The target was a helix-turn-helix transcriptional regulator from Enterobacterales.

Target sequence: MRELRDDSLIDMKFIMEDSGFSDRYFYKHIQKGNFPPPIKYGRASKWLYGDYQAWKHRHISGIKKAS

Starting binder: QSPAEQAASFIRRLGFHDPPVAEIFEYFLLKALREKGISASVLGKLDLSSPKDKRRIERIVDSAARIVRREGEDTDSAEFFSRMIKRQVRRALQ

The predicted pose of the binder on its target:
Amino acid sequence: MRELRDDSLIDMKFIMEDSGFSDRYFYKHIQKGNFPPPIKYGRASKWLYGDYQAWKHRHISGIKKAS
Amino acid sequence: QSPAEQAASFIRRLGFHDPPVAEIFEYFLLKALREKGISASVLGKLDLSSPKDKRRIERIVDSAARIVRREGEDTDSAEFFSRMIKRQVRRALQ
């Protein structure tokens, strides 16, 4: 697959494929202020790859680890 | 090769290339192996294309996911991670 950068634009289909969760899951988190709102490009909803990755990593950091 | 190195290599073979995700998965995978009494060296012997080994991988991953849900302090984060790793493993084994 082609290399993605933090400023690469992705869509909801990408996010659903990467996470395994539905669009309803993510729009619920947008509504709560937990997931970044989309960038509107015409009628399309886009996200920055770096913003999605940062959200994902913050979200899973709640799984506390002791080594 | 240490158990941690064996687990990390196995997780990479399953297509996990995002370091924060892979690190959390490694921790719980090793914990699952300890609970089942399985040596981490078994991971290197599993053939990802073998139907029998695919089922073994799924069972091991299911055990790790159960531990995540049991020990995760934040329920939503634990459910998110548990479902994400199980789905990604199943996709890798298709």

All structures and binding outcomes here were computed, and none was checked by experiment.

The first variant changed the binder's E to M at position 73 and D to N at position 76, and its predicted affinity was far lower than the starting design's. E73 had only grazed target G62, whereas D76 had hydrogen-bonded to target Y25 and H59. Losing that carboxylate was a plausible cause, but the variant could not be placed reliably on the target, leaving its contacts unknown.

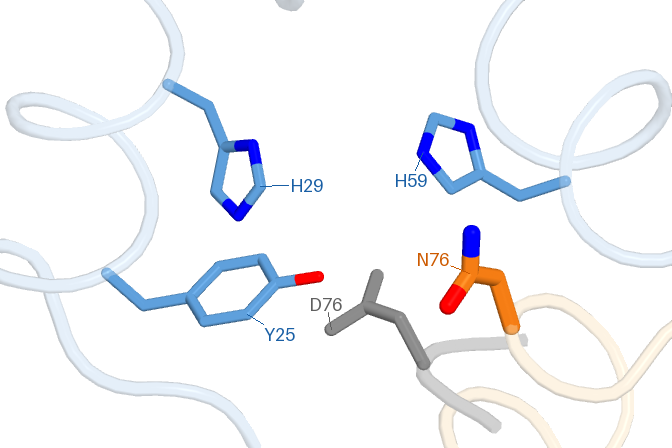
D to N at position 76 is shown near target Y25, H29 and H59, with the old side chain gray, the new one orange and target residues blue. In every panel, a dashed line is a polar contact in that particular model; the description keeps to bonds found in a majority of the models.

G to V at position 72, alone, came out behind the starting design in the prediction. The loop glycine had made no stable contact, and valine rested against target I63, as binder I24 now did too. However, binder D76 lost its hydrogen bonds to target Y25 and H59. The branched residue may have reshaped the loop leading into helix 5.

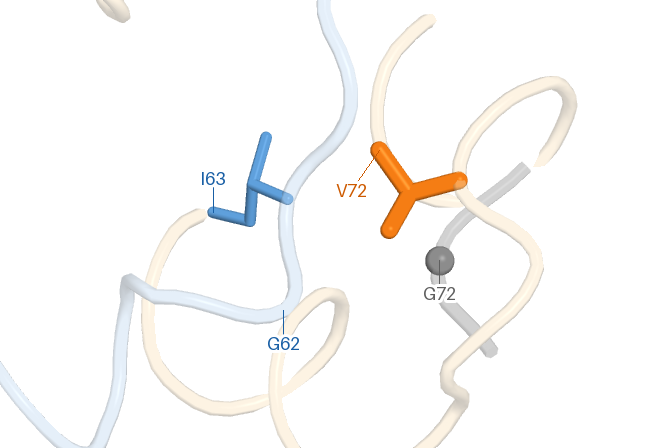
G to V at position 72 is shown with target G62 and I63.

P to Y at position 20 with R to N at position 87 raised predicted affinity, and this variant became the best design so far. Tyrosine, in helix 2, lay against target H57 as proline had. Asparagine, in helix 5, kept arginine's contact with target G20 and added a hydrogen bond to the backbone of target E17. The shorter amide may have suited that backbone, though either mutation could have supplied the gain.

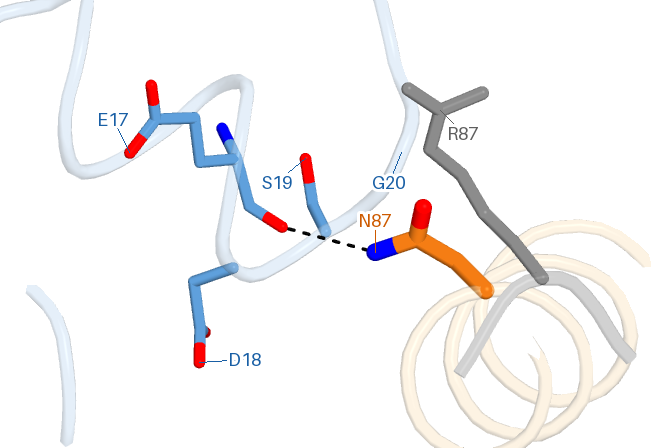
R to N at position 87 is shown with target E17, D18, S19 and G20.

Changing D to E at both positions 18 and 76 put the variant far behind the best design so far in the prediction. Binder E18 retained the links to target Q53 and K56, but lost H57 and approached the like-charged target D18. Binder D76 had by now been hydrogen-bonding to target Y25, H29 and H59, and glutamate kept only the bond to H29. With charge unchanged, the extra length was the likely problem.

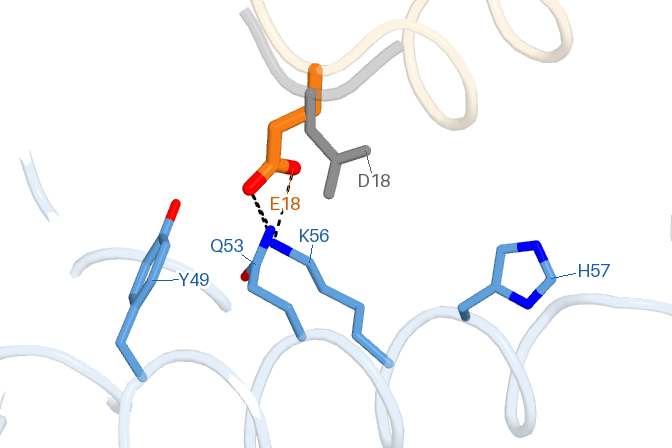
D to E at position 18 is shown with target Y49, Q53, K56 and H57.

Predicted affinity was far lower with I to L at position 60 and G to V at position 72. Neither residue at binder position 60, in helix 4, touched the target consistently. V72 again met target I63, and binder D76 again lost its hydrogen bonds. That repetition implicated the valine, while the contacts left the leucine's share unclear.

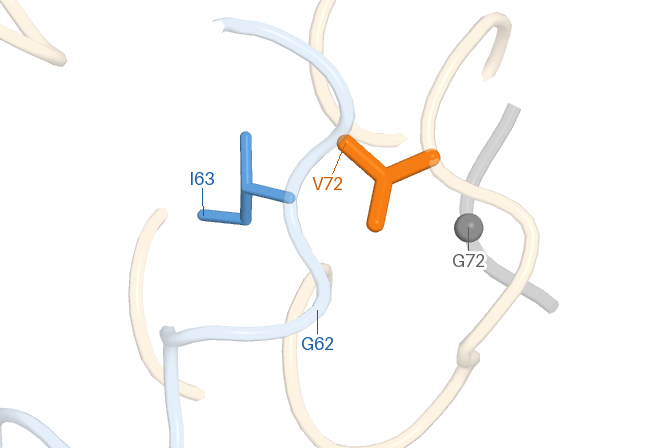
G to V at position 72 is shown beside target G62 and I63.

A variant with Y to A at position 27 and S to A at position 77 came out ahead in the prediction and became the best design so far. Position 27 had only brushed the target's C-terminal end. Position 77 gave up a hydrogen bond to the backbone of target H59 but stayed against I63, while binder F28 gained contact with target A66 and S67. Removing the tyrosine may have made room, or alanine may have better suited helix 5 and the nonpolar I63.

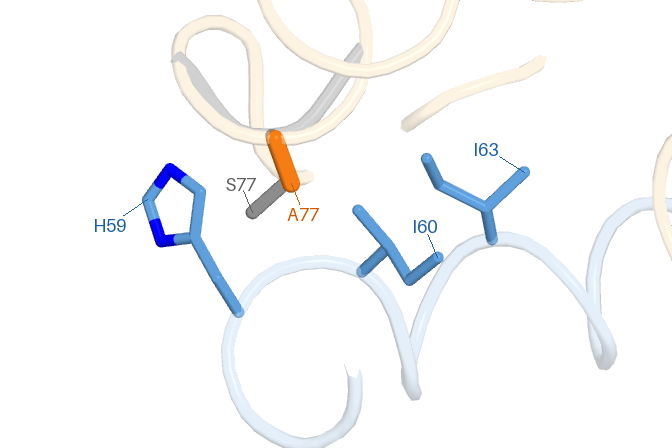
S to A at position 77 is shown with target H59, I60 and I63.

M to Y at position 84 with R to E at position 91 left predicted affinity essentially unchanged. Tyrosine kept methionine's contacts with target S19 and K56, reached target D18 and hydrogen-bonded to K56. Glutamate lost arginine's hold on target E17, as might be expected between like charges. Gains and losses may have cancelled, and neither mutation was kept.

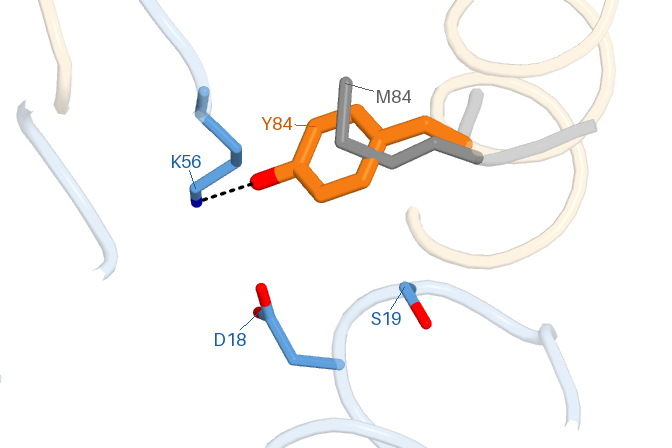
M to Y at position 84 is shown with target D18, S19 and K56.

N to R at position 87 with R to K at position 91 fell behind in the prediction. Asparagine had hydrogen-bonded to the backbone of target E17 and D18, whereas arginine merely rested on G20. Lysine lost position 91's contact with target E17 despite staying positive. Hydrogen-bond geometry seemed to matter here beyond charge alone.

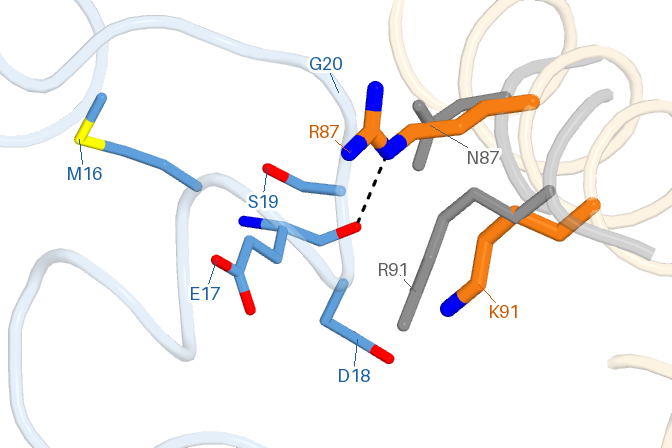
N to R at position 87 and R to K at position 91 are shown with target M16 through G20.

Predicted affinity rose with E to K at position 71, making this variant the best design so far. Both side chains, in helix 4, only skimmed target A66. Elsewhere, binder K31 gained contact with target S67, and binder R91 lost its backbone hydrogen bond to target E17. The gain belonged to this single mutation, but the contacts did not clearly explain it.

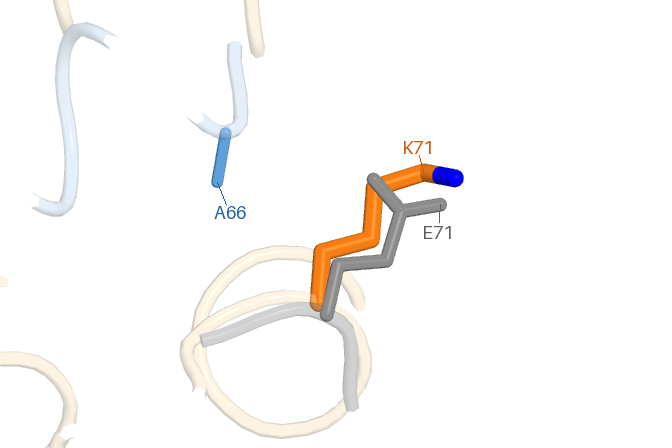
E to K at position 71 is shown with target A66.

Combining D to T at position 76 with A to S at position 78 lowered predicted affinity. Position 78 remained at the fringe of target I63. Threonine, neutral and branched, made none of aspartate's hydrogen bonds to target Y25, H29 and H59. That loss probably outweighed a new bond from binder R83 to the backbone of target G20.

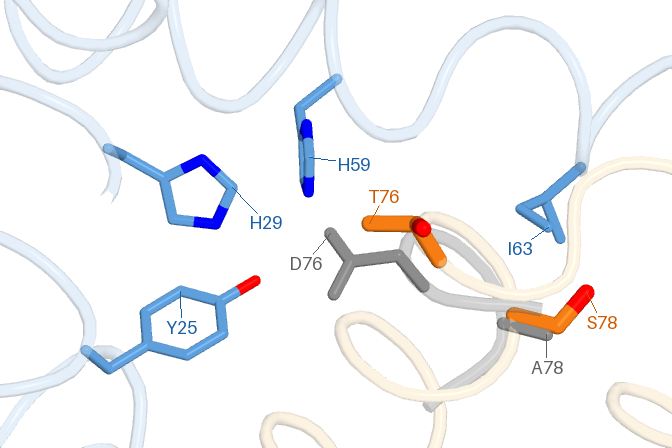
D to T at position 76 and A to S at position 78 are shown with target Y25, H29, H59 and I63.

With E to R at position 58 and K to E at position 71, the variant came out behind in the prediction. Position 58 stayed away from the interface, and position 71 lost its faint contact with target A66. Binder F28 and K31 lost target S67, and binder Y20 lost target K64. This agreed with the earlier benefit of lysine at 71, although R58 may also have contributed.

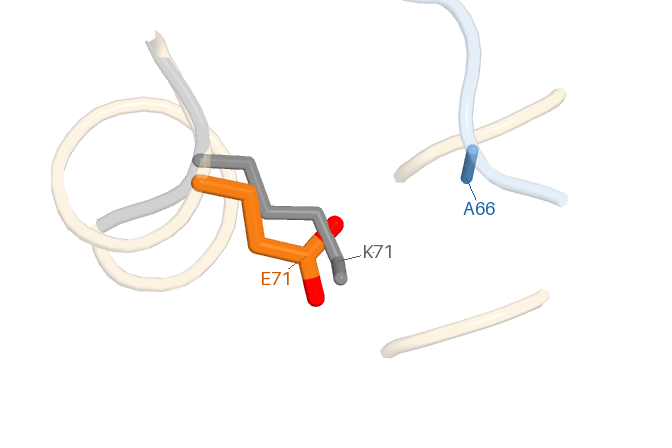
K to E at position 71 is shown with target A66.

F to Y at position 28 and N to L at position 87 together gave lower predicted affinity. Tyrosine preserved helix 2's contacts with target I63 and S67 and added hydrogen bonds to their backbone. Leucine, having no polar side-chain group, lost the bond to the backbone of target E17, along with contact with S19. Binder R91 also lost its salt bridge to target E17. The losses in helix 5 looked the likelier cause.

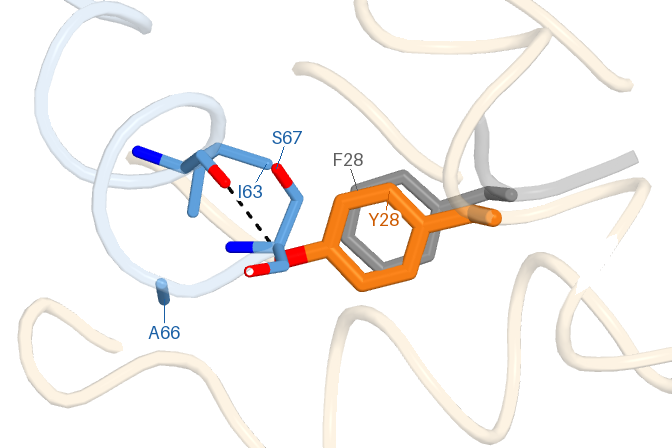
F to Y at position 28 is shown with target I63, A66 and S67.

Predicted affinity dropped sharply with F to K at position 80 and R to P at position 83. Binder F80 had nestled among target S19, F21, Y25, F26, W55, H59 and I60, and lysine reached only F21, W55 and H59. Proline still touched target F21, but binder Q88 lost its hydrogen bonds to target D18. A charge in this largely aromatic pocket and a proline within helix 5 could each have been costly.

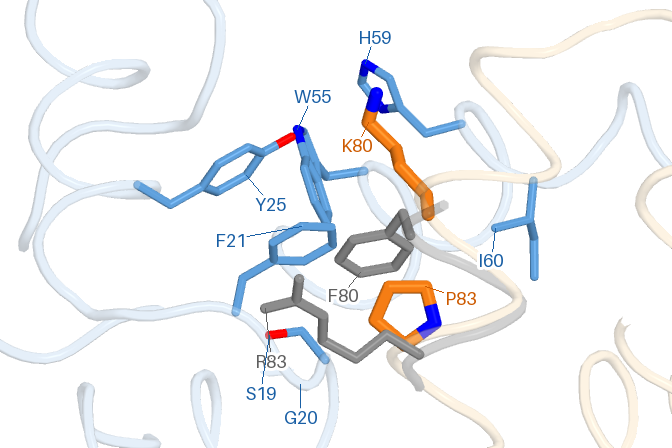
F to K at position 80 and R to P at position 83 are shown with target residues including F21, Y25, W55 and H59.

D to E at position 76 with F to L at position 80 landed far behind in the prediction. Glutamate made no lasting contact where aspartate had been hydrogen-bonded. Leucine retained target F21, W55 and I60 but lost S19, Y25, F26 and H59. A smaller hydrophobic group apparently could not fill the pocket, though its cost could not be separated from glutamate's.

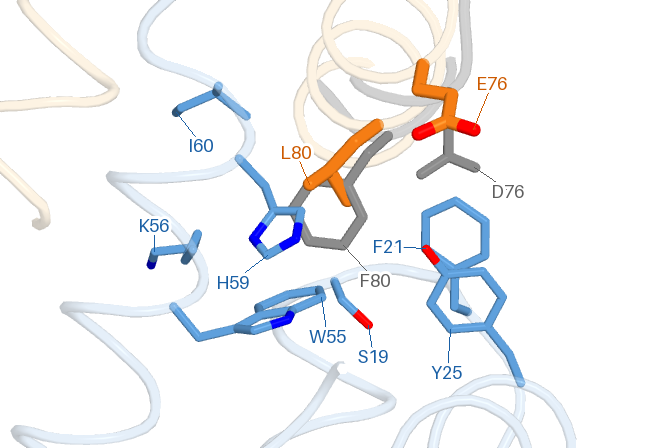
F to L at position 80 and D to E at position 76 are shown with target residues including F21, Y25, W55, H59 and I60.

For I to A at position 24 with F to I at position 28, predicted affinity was lower. Alanine kept target K64 but lost I60 and I63. Isoleucine kept target S67 but also lost I63, as did binder A77. The smaller helix 2 side chains probably left this nonpolar patch poorly covered.

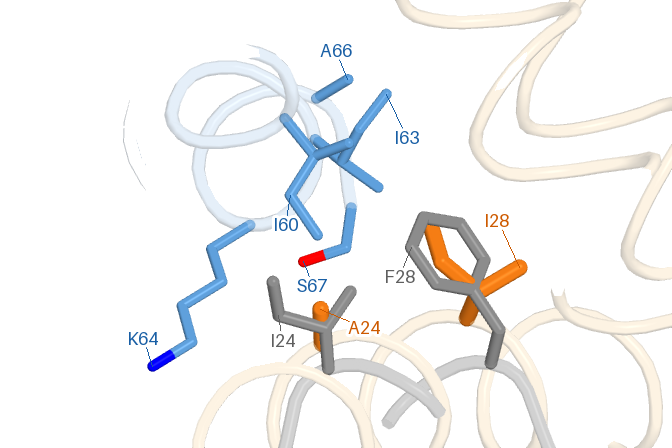
F to I at position 28 and I to A at position 24 are shown with target I60, I63, K64, A66 and S67.

Changing F to G at position 28 and F to N at position 80 made predicted affinity far lower. No dependable binding arrangement emerged, so new contacts could not be read. Removing both the ring against target I63 and the ring in the aromatic pocket presumably stripped away much of the hydrophobic interface.

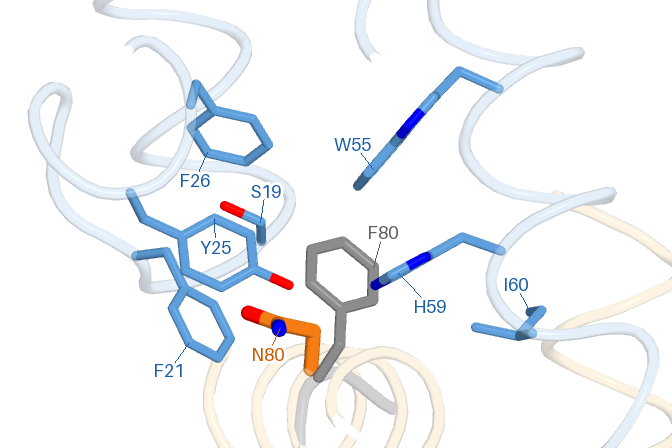
F to N at position 80 is shown with target residues including F21, Y25, F26 and W55, with the variant overlaid on the earlier design's pose.

K to Q at position 71 with D to Q at position 76 came out behind in the prediction. Q71 grazed target A66 much as lysine had. Q76, longer than aspartate and uncharged, only brushed target H29 and H59 and made no hydrogen bonds to the target. That was the clearest loss, although giving up K71 may have added to it.

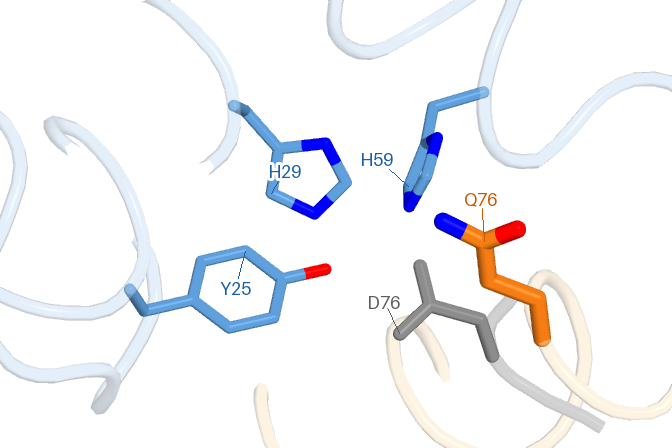
D to Q at position 76 is shown with target Y25, H29 and H59.

The variant with F to L at position 28 and D to S at position 76 had far lower predicted affinity. Leucine lost phenylalanine's contacts with target I63 and S67, and serine kept only the hydrogen bond to target H59. Binder K71 gained a bond to the backbone of target A66, which apparently could not offset the weakening at both sites.

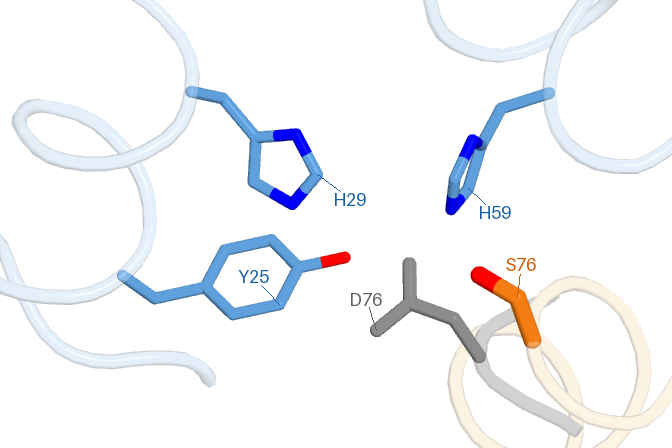
D to S at position 76 is shown with target Y25, H29 and H59.

The best design overall carried P to Y at position 20, Y to A at position 27, E to K at position 71, S to A at position 77 and R to N at position 87. Its predicted affinity was far higher than the starting design's, and its interface was modelled with confidence.

Final binder: QSPAEQAASFIRRLGFHDPYVAEIFEAFLLKALREKGISASVLGKLDLSSPKDKRRIERIVDSAARIVRRKGEDTDAAEFFSRMIKNQVRRALQ

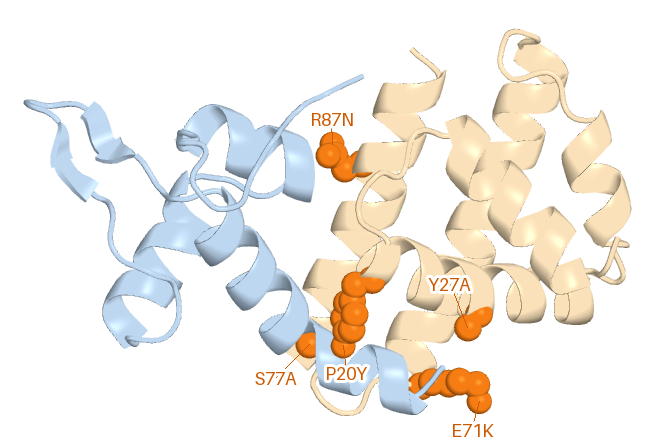
The whole final complex is shown with the target pale blue, the binder pale orange and side chains that differ from the start as orange spheres.

The predictions favored a binder with phenylalanine at position 80, filling the pocket around target F21, Y25, F26 and W55, and aspartate at 76, bonding to target Y25, H29 and H59. Every variant replacing either fell behind, though always with a second mutation present. Target I60 and I63 were best covered by bulky nonpolar groups, supplied by binder I24, F28 and F81, with a small alanine at 77.

At the polar edges, the predictions favored a short acid at binder position 18 for target Q53, K56 and H57, and asparagine at 87 with arginine at 91 for target E17. Lysine at 71 helped for unclear reasons, while Y20 and A27 were supported only as members of pairs. They argued against longer or neutral residues at 76, smaller or polar residues at 80, shrinking 24 and 28, and valine in place of the loop glycine at 72.